A nanobody against a polymer-forming cytoskeletal protein

The surface this nanobody covers is a stretch of short strands and connecting loops on a polymer-forming cytoskeletal protein from Pseudomonadota, with greasy, polar and charged side chains lying close together. Every structure and binding effect described here is predicted by computation, and none is measured.

The target sequence: MFRKKTKLAEPTQPRRIASQLEPDVELVGDLSFSGLLQVKGNIYGNVIAPMDSDATLLIEPGATITGEVRAPYIQIKGKVTGDVFATKRIRINVGAIVIGNIHYEEIELDQGAHLAGRLISTKEERITD

The starting nanobody, numbered sequentially along its chain: EVQLVESGGGQVETGGSLRLSCQASGSIFSKLILAWFRQRPGKEREFVATIITIGGIKTYGSSVKGRFTISRDNAKSTVYLQMNSLKPEDTAVYYCYALQGERPSWGQGTQVTVSS

Folding the sequences together gives this model.
């Protein structure tokens, strides 16, 4: 079976480190990453990348994250329960479910996504430590 | 179809506490993802807290973290929101929310007013 790999448009590096959690993976605890992380399984904890980077989080159909999600680039096709912080760009595809507030600088929202919560532009002030 | 009834709203002074309750019926309570949302005057409805089915894992919106606590009592089919250290900015209509699979249900809301 061959699948077409999706490349993110902004700003693409020649090669990025990729990590994948397969559908049968269940992680309990916080996860840190710095490159491209593809989630097909379930995470119960926070998922955090360096906010001043090109780190990219891909949440695939069937995947779930329950906790805070913080990364520069985020694409959601699965389910997130908790607040989402995308410092550069977020895309929410058809079929995605987000239960939480989404903080974004740029957002692309496909028709048919389910959002329960507030969309908060970071052009307004952010609360930081 | 899940039916949700909130109670426990009212008026309280800054620094005070309130406990909201939401009784769920019409579904298996232990299988629901339960949440609280609020709508402040002139604002869109925003996420406050959720408690999921697996392990009772809880998440909170950033503006209430550390002050609000969500909990559930499966025997009473009830989800609670304990609100401490209340501020005038917490004045809102608070809504109970349940997700059964992909089907959302909302309560009618209960008013919380925090005076200076």
């Amino acid at each position: 079976m061959f699948r077409k790999k999706t490349k993110l448009a902004e700003p693409t590096q020649p090669r990025r480190i990729a990590s994948q959690l397969e559908p049968d993976v269940e992680l309990v605890g916080d996860l840190s990453f710095s490159g491209l992380l593809q989630v097909k399984g379930n995470i119960y904890g926070n998922v955090i990348a360096p906010m001043d980077s090109d780190a990219t989080l891909l949440i695939e159909p069937g995947a779930t994250i329950t906790g805070e999600v913080r990364a520069p680039y985020i694409q959601i096709k699965g389910k997130v329960t908790g607040d989402v912080f995308a410092t550069k760009r977020i895309r929410i595809n058809v079929g995605a479910i987000v239960i939480g507030n989404i903080h974004y600088e740029e957002i692309e929202l496909d028709q048919g996504a389910h959002l329960a919560g507030r969309l908060i532009s970071t052009k307004e002030e952010r609360i930081t430590d | 179809e899940v039916q949700l009834v909130e109670s426990g709203g009212g008026q309280v002074e800054t620094g005070g506490s309130l406990r909201l309750s939401c009784q769920a019926s019409g579904s298996i309570f232990s299988k629901l993802i339960l949440a609280w949302f609020r709508q402040r005057p002139g604002k869109e409805r925003e996420f406050v807290a959720t408690i999921i089915t697996i392990g009772g894992i809880k998440t909170y919106g950033s503006s209430v973290k550390g002050r609000f606590t969500i909990s559930r009592d499966n025997a009473k089919s009830t989800v609670y929101l304990q609100m401490n250290s209340l501020k005038p900015e917490d004045t809102a209509v608070y809504y109970c929310y349940a997700l059964q699979g992909e089907r959302p249900s909302w309560g009618q809301g209960t008013q919380v007013t925090v005076s200076s």

At the start, the binder's framework residues Phe37 and Phe47 and its CDR3 residue Tyr97 gather around the target's Ile99. Binder Glu46 forms a salt bridge with target Arg118, and the CDR2 loop lies over the target's Tyr44, Thr66 and Thr81. Each step alters the running best, initially this design, and is compared with it.

What happens when the binder's isoleucine 57, in CDR2, goes to tyrosine? The design ranks better and becomes the running best. Ile57 rests against the target's Tyr44, while Tyr57 reaches both Tyr44 and Thr66. The broad ring probably covers more of these neighboring strand residues.

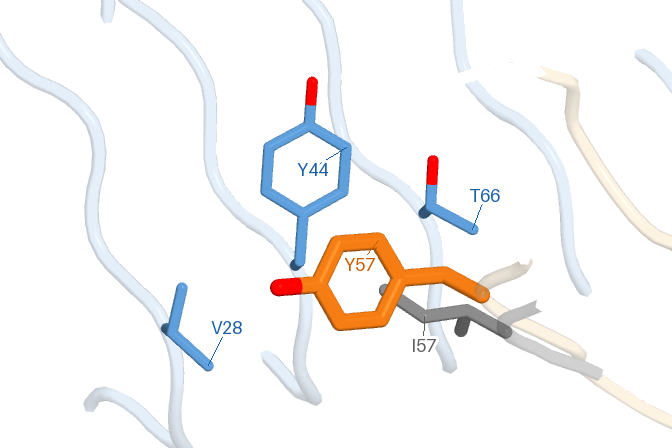
Isoleucine 57 to tyrosine beside target Val28, Tyr44 and Thr66, with the old side chain gray, the new one orange and target residues blue. In every panel, a dashed line is a polar contact in that particular model; the text goes by what most predictions agree on, which may be fewer bonds.

How does tyrosine 57 to asparagine fare? It is computed to be strongly unfavorable, and Tyr57 stays. Asn57 gives up the packing against the target's Tyr44 and Thr66 and only grazes Gly45 and Asn46. A short polar amide seems a poor cover for this patch.

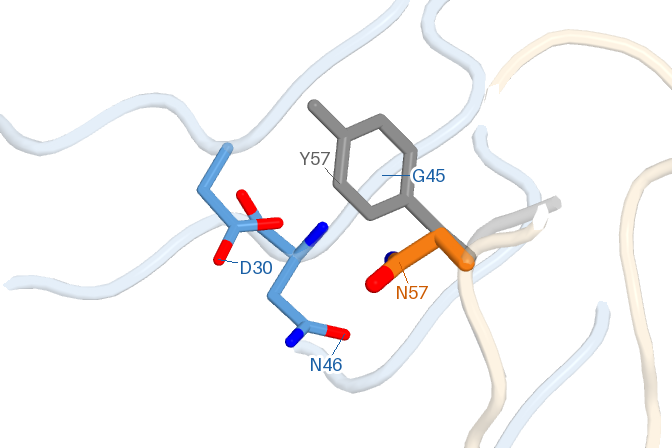
Tyrosine 57 to asparagine near target Asp30, Gly45 and Asn46, with the old binder laid onto the new pose.

And tyrosine 57 to tryptophan, together with proline 104 to valine in CDR3? The pair ranks worse and is dropped. Trp57 keeps the target's Tyr44 and Thr66, adds Gly45 and hydrogen-bonds to the Thr66 backbone. Val104 brushes target His114, where the proline has no steady contact in the running best. These contacts do not explain the decline, and either substitution could be responsible.

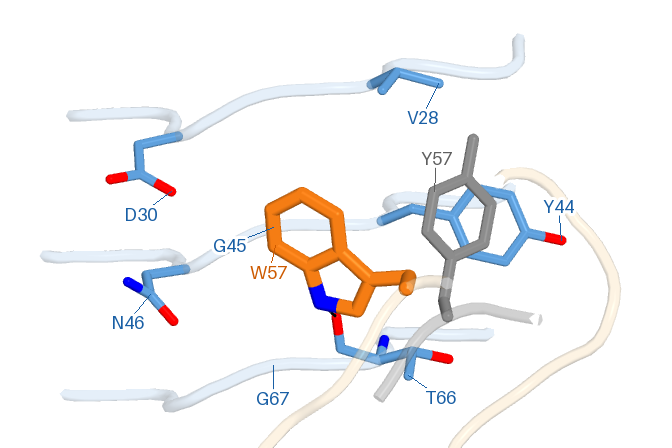
Tyrosine 57 to tryptophan among target Val28, Asp30, Tyr44, Gly45, Asn46, Thr66 and Gly67.

What does tyrosine 57 to arginine do? It ranks far worse, so the tyrosine remains. Arg57 forms a salt bridge with the target's Asp30, hydrogen-bonds to Asn46 and lies against Gly45 and Thr66, but leaves Tyr44. The new polar bonds apparently cannot make up for hydrophobic packing, perhaps because exposed charges already interact well with water.

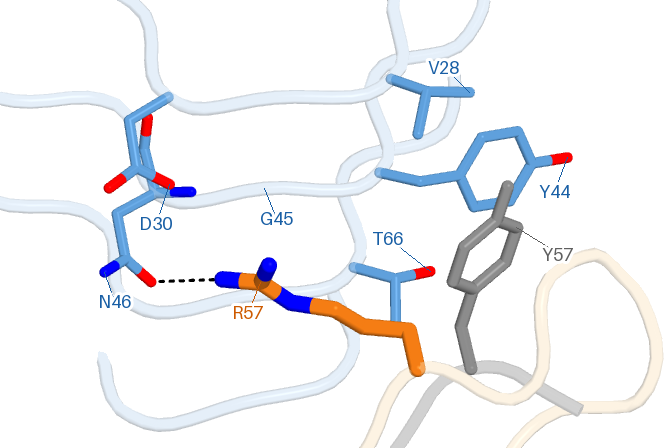
Tyrosine 57 to arginine among target Val28, Asp30, Tyr44, Gly45, Asn46 and Thr66.

Elsewhere in CDR2, what about isoleucine 52 to valine? The ranking is about the same, and Ile52 is retained. One carbon shorter, valine still meets the target's Thr66 but no longer reaches Tyr44, which suggests that this position need not touch both.

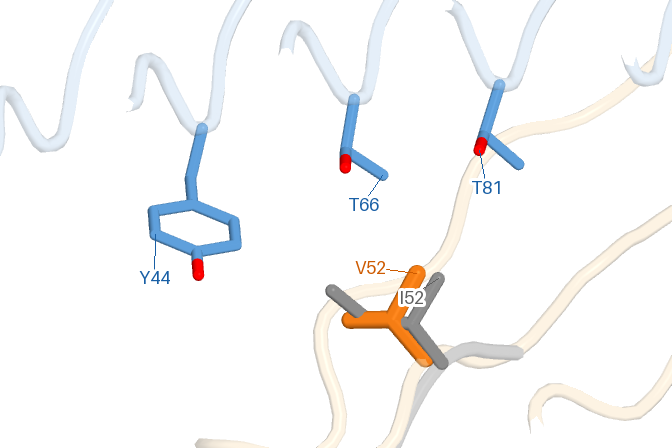
Isoleucine 52 to valine beside target Tyr44, Thr66 and Thr81.

Does proline 104 to aspartate make a difference? It is computed to be roughly neutral and is not adopted. Asp104 settles against the target's His114, whereas the proline makes no lasting contact, yet the added touch brings no clear gain.

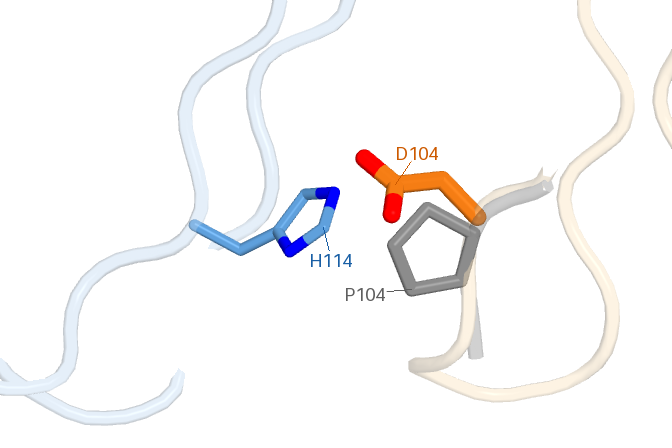
Proline 104 to aspartate next to target His114.

What follows from tyrosine 57 to valine with leucine 99 to serine in CDR3? The combination is computed to be highly unfavorable and is discarded. Beforehand, Tyr57 covers the target's Tyr44 and Thr66, and the binder's Leu99 meets the target's Ile99. Afterward there is no reliable pose from which to read contacts. Both substitutions remove nonpolar surface, but their effects cannot be separated.

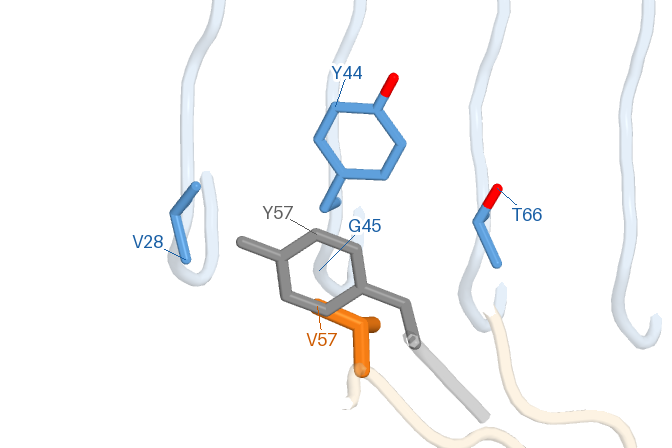
Tyrosine 57 to valine near target Val28, Tyr44, Gly45 and Thr66.

How about isoleucine 54 to asparagine with glycine 55 to lysine, both in CDR2? This design ranks better, and both substitutions enter the running best. Asn54 gives up the isoleucine's faint touch on the target's Tyr44. Where the glycine has no regular partner, Lys55 lies along Tyr44 and forms a salt bridge with target Glu26. Lysine suits the spot, having a hydrocarbon stem for the ring and a positive tip for the acid, though the gain belongs to the pair.

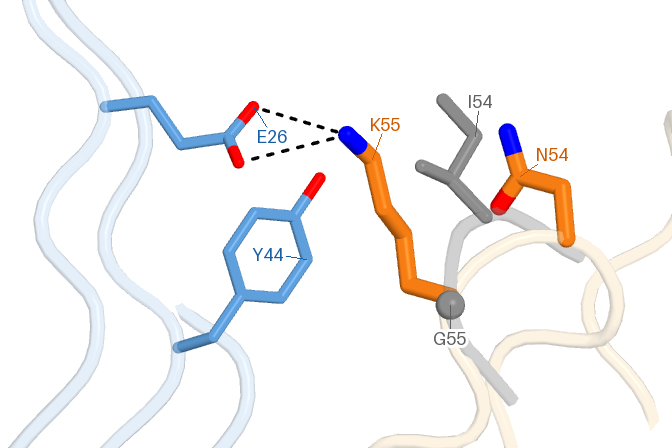
Glycine 55 to lysine and isoleucine 54 to asparagine, with target Glu26 and Tyr44.

What if tyrosine 57 goes to glutamate, tyrosine 97 to isoleucine and leucine 99 to isoleucine? The variant ranks far worse and is set aside. In the running best, Tyr57 touches the target's Val28 and Tyr44, Tyr97 its Ile99 and Ala116, and Leu99 its Ile97 and Ile99. The variant has no dependable placement. Disturbing two hydrophobic patches at once is a plausible cause, with no single substitution identifiable as the culprit.

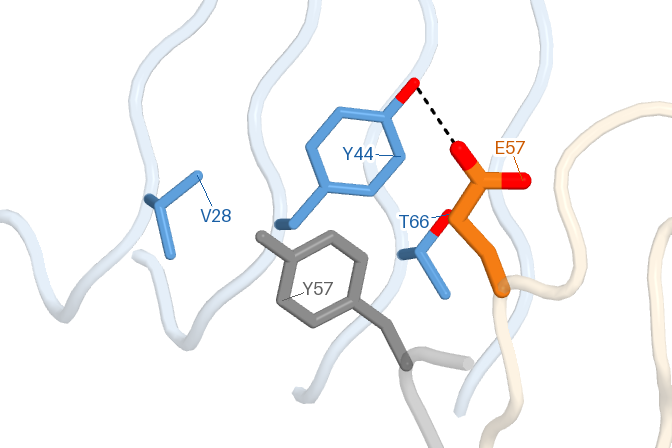
Tyrosine 57 to glutamate near target Val28, Tyr44 and Thr66.

With Asn54 and Lys55 in place, how does proline 104 to aspartate fare? Its rank is essentially unchanged, and the proline stays. Unlike the proline, Asp104 contacts the target's His114, this time with a hydrogen bond as well. Carboxylate and histidine are natural partners, but this bond alone seems worth little.

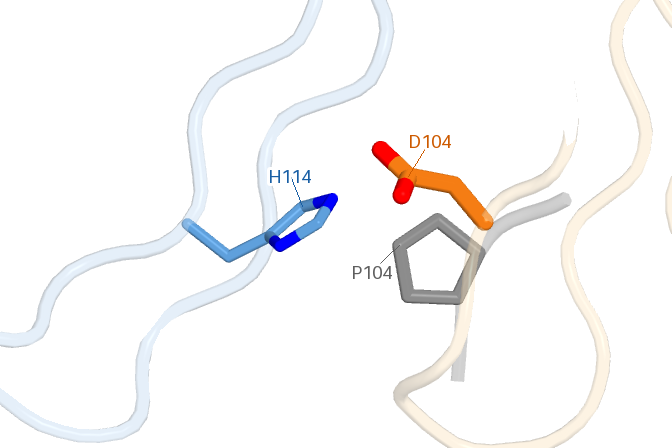
Proline 104 to aspartate alongside target His114.

What comes of alanine 35 to arginine, by CDR1, with isoleucine 52 to phenylalanine? Together they are computed to be very unfavorable, and neither is kept. Ala35 just skims the target's Ile99 and Ile52 rests on Thr66, while the variant cannot be placed with confidence. A long charged side chain beside Ile99 may be hard to accommodate, though the bulkier Phe52 could also crowd the interface.

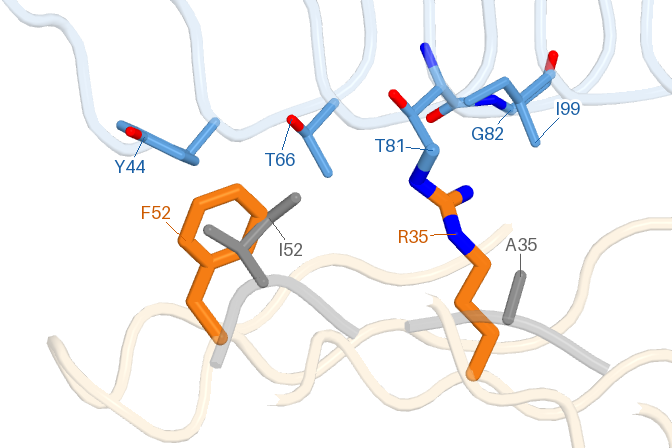
Isoleucine 52 to phenylalanine and alanine 35 to arginine, with target Tyr44, Thr66, Thr81, Gly82 and Ile99.

And leucine 32 to proline and isoleucine 33 to leucine in CDR1, joined by proline 104 to aspartate? The design ranks better, and all three pass into the running best. Position 32 has no steady target contact either way. Position 33 shifts from the target's Lys79 to Thr81, and Asp104 gains its hydrogen bond to His114. Meanwhile binder Glu102 leaves target Ile97, and binder Lys43 approaches the like-charged target Arg118. Since Asp104 alone is neutral, the CDR1 substitutions probably contribute, perhaps through proline stiffening the loop, but neither is tested alone.

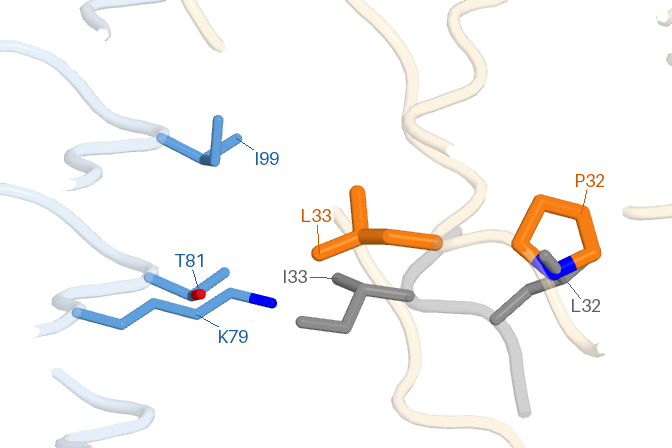
Isoleucine 33 to leucine and leucine 32 to proline, with target Lys79, Thr81 and Ile99.

What is the effect of tyrosine 57 to phenylalanine? The two rank about level, and Tyr57 is retained. Both rings lie against the target's Tyr44, Gly45 and Thr66, so the tyrosine's hydroxyl appears dispensable.

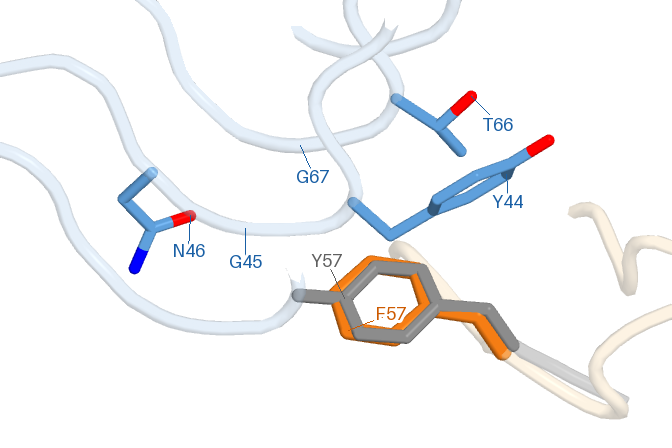
Tyrosine 57 to phenylalanine among target Tyr44, Gly45, Asn46, Thr66 and Gly67.

Where does tyrosine 57 to glutamine with leucine 99 to lysine lead? It ranks far worse, leaving the running best as it is. Tyr57 covers the target's Tyr44, Gly45 and Thr66, and Leu99 meets the target's Ile99, but their replacements yield no trustworthy pose. Each brings a water-loving group to a packing position, and either or both may be at fault.

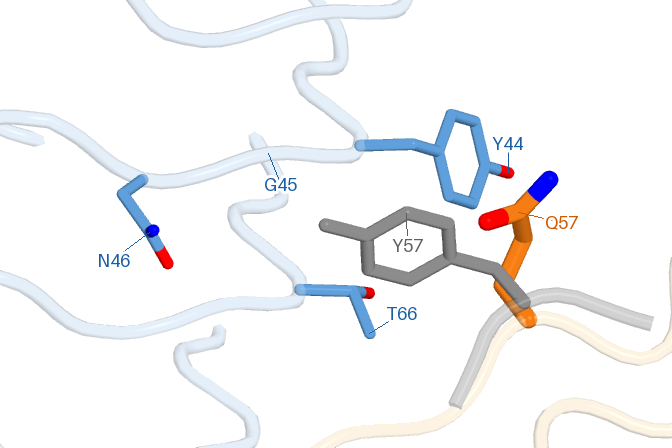
Tyrosine 57 to glutamine near target Tyr44, Gly45, Asn46 and Thr66, with the variant laid onto the earlier design's pose.

How does tyrosine 57 to arginine behave in the present running best? It is again computed to be strongly unfavorable and is dropped. This time Arg57 lies on the target's Tyr44 and hydrogen-bonds to its backbone, but loses Gly45 and Thr66. Farther off, binder Tyr97 leaves target Ala116, and binder Asp104 loses its bond to target His114. Touching Tyr44 is evidently not enough, and the charged side chain may unsettle the wider fit.

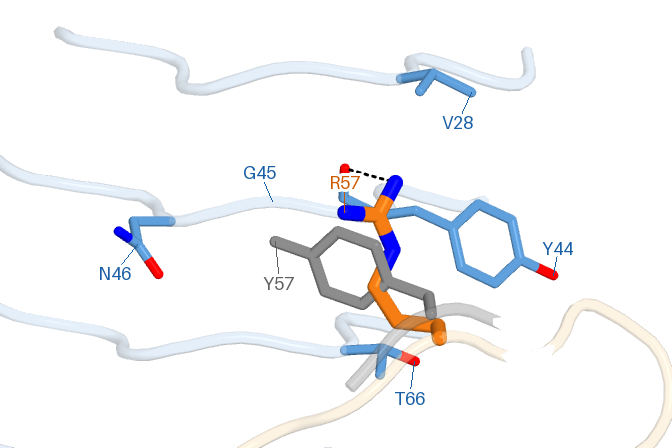
Tyrosine 57 to arginine among target Val28, Tyr44, Gly45, Asn46 and Thr66.

Within CDR3, what about tyrosine 97 to tryptophan with leucine 99 to isoleucine? The pair ranks much worse and is not carried forward. Trp97 meets the target's Ile99 and Ala116 just as the tyrosine does, but the binder's new Ile99 loses the leucine's contact with the target's Ile99. Both remain hydrophobic, so shape probably matters, whether through the larger ring or isoleucine's branch near the backbone.

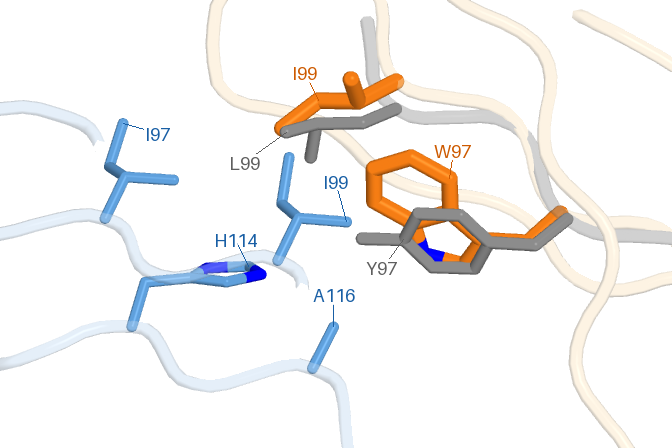
Tyrosine 97 to tryptophan and leucine 99 to isoleucine, with target Ile97, Ile99, His114 and Ala116.

What results from leucine 33 to isoleucine, isoleucine 52 to leucine and glutamate 102 to arginine? The set is computed to be about neutral and is not adopted. Position 33 trades the target's Thr81 for Lys79 and Ile99, and Leu52 adds Tyr44 to the existing Thr66 contact. Where Glu102 grazes target His114, Arg102 hydrogen-bonds to the backbones of target Gly95 and Gly112. The substitutions may each matter little, or they may offset one another.

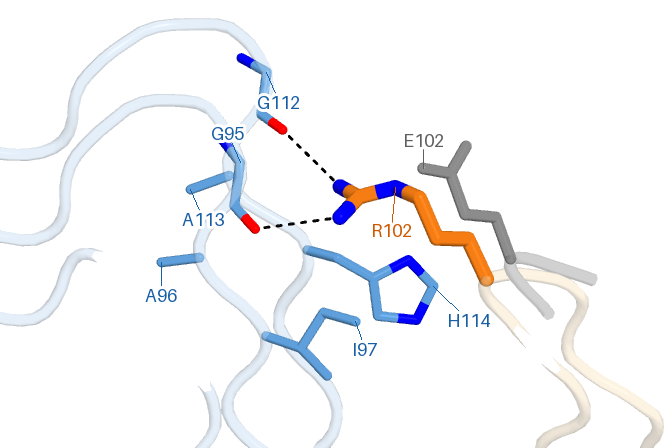
Glutamate 102 to arginine near target Gly95, Ala96, Ile97, Gly112, Ala113 and His114.

And threonine 53 to tryptophan with tyrosine 57 to valine, both in CDR2? The ranking hardly moves, and the running best stands. Neither residue at position 53 holds a contact with the target. Val57 keeps the target's Tyr44 and Thr66 but loses Gly45. Nearby, binder Asn54 gains a hydrogen bond to target Tyr44, Lys55 reaches target Val28, and Thr59 meets target Gly82. A small hydrophobic residue can therefore serve at 57 in this setting, possibly because its neighbors compensate.

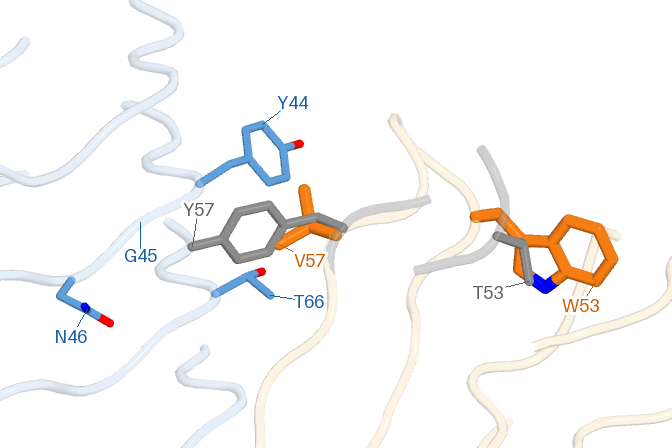
Tyrosine 57 to valine and threonine 53 to tryptophan, with target Tyr44, Gly45, Asn46 and Thr66.

The best design overall is the one from step 12, carrying the substitutions Pro32, Leu33, Asn54, Lys55, Tyr57 and Asp104. It ranks far better than the start, and its interface is predicted with confidence.

Its sequence: EVQLVESGGGQVETGGSLRLSCQASGSIFSKPLLAWFRQRPGKEREFVATIITNKGYKTYGSSVKGRFTISRDNAKSTVYLQMNSLKPEDTAVYYCYALQGERDSWGQGTQVTVSS

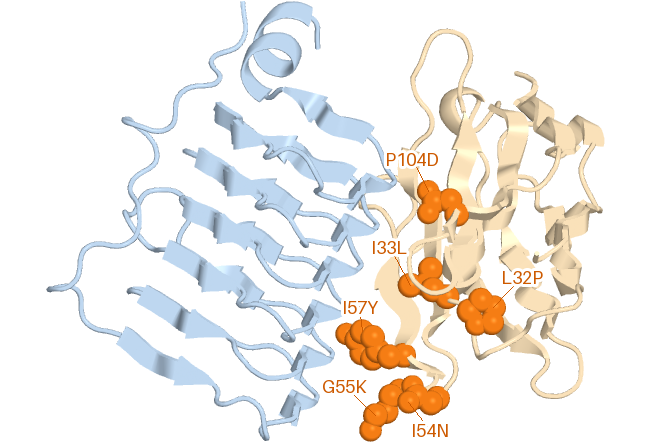
The whole final complex, with the target pale blue, the binder pale orange and side chains that differ from the start as orange spheres.

What, then, does this target want from a binder? The predictions favor hydrophobic cover over two patches. Around the target's Ile99 and Ala116, the binder supplies Phe37, Phe47, Tyr97 and Leu99. The phenylalanines are never varied, and every variant altering 97 or 99 ranks far worse, though always with more than one substitution. Over the target's Tyr44 and Thr66, position 57 is best served by tyrosine or phenylalanine, with valine tolerated in one combination, while position 52 takes a modest aliphatic side chain. Leu33, Thr50 and Thr59 cover the target's Thr81.

Around these patches, the favored design pairs binder Lys55 with target Glu26 and binder Glu46 with target Arg118, and its Phe47 and Ser62 make backbone hydrogen bonds with target Asn101 and Asp83. The bond from binder Asp104 to target His114 appears optional. The predictions argue against charged or amide side chains at 57, against combining bulkier residues at 35 and 52, and against trading close hydrophobic packing for extra polar bonds.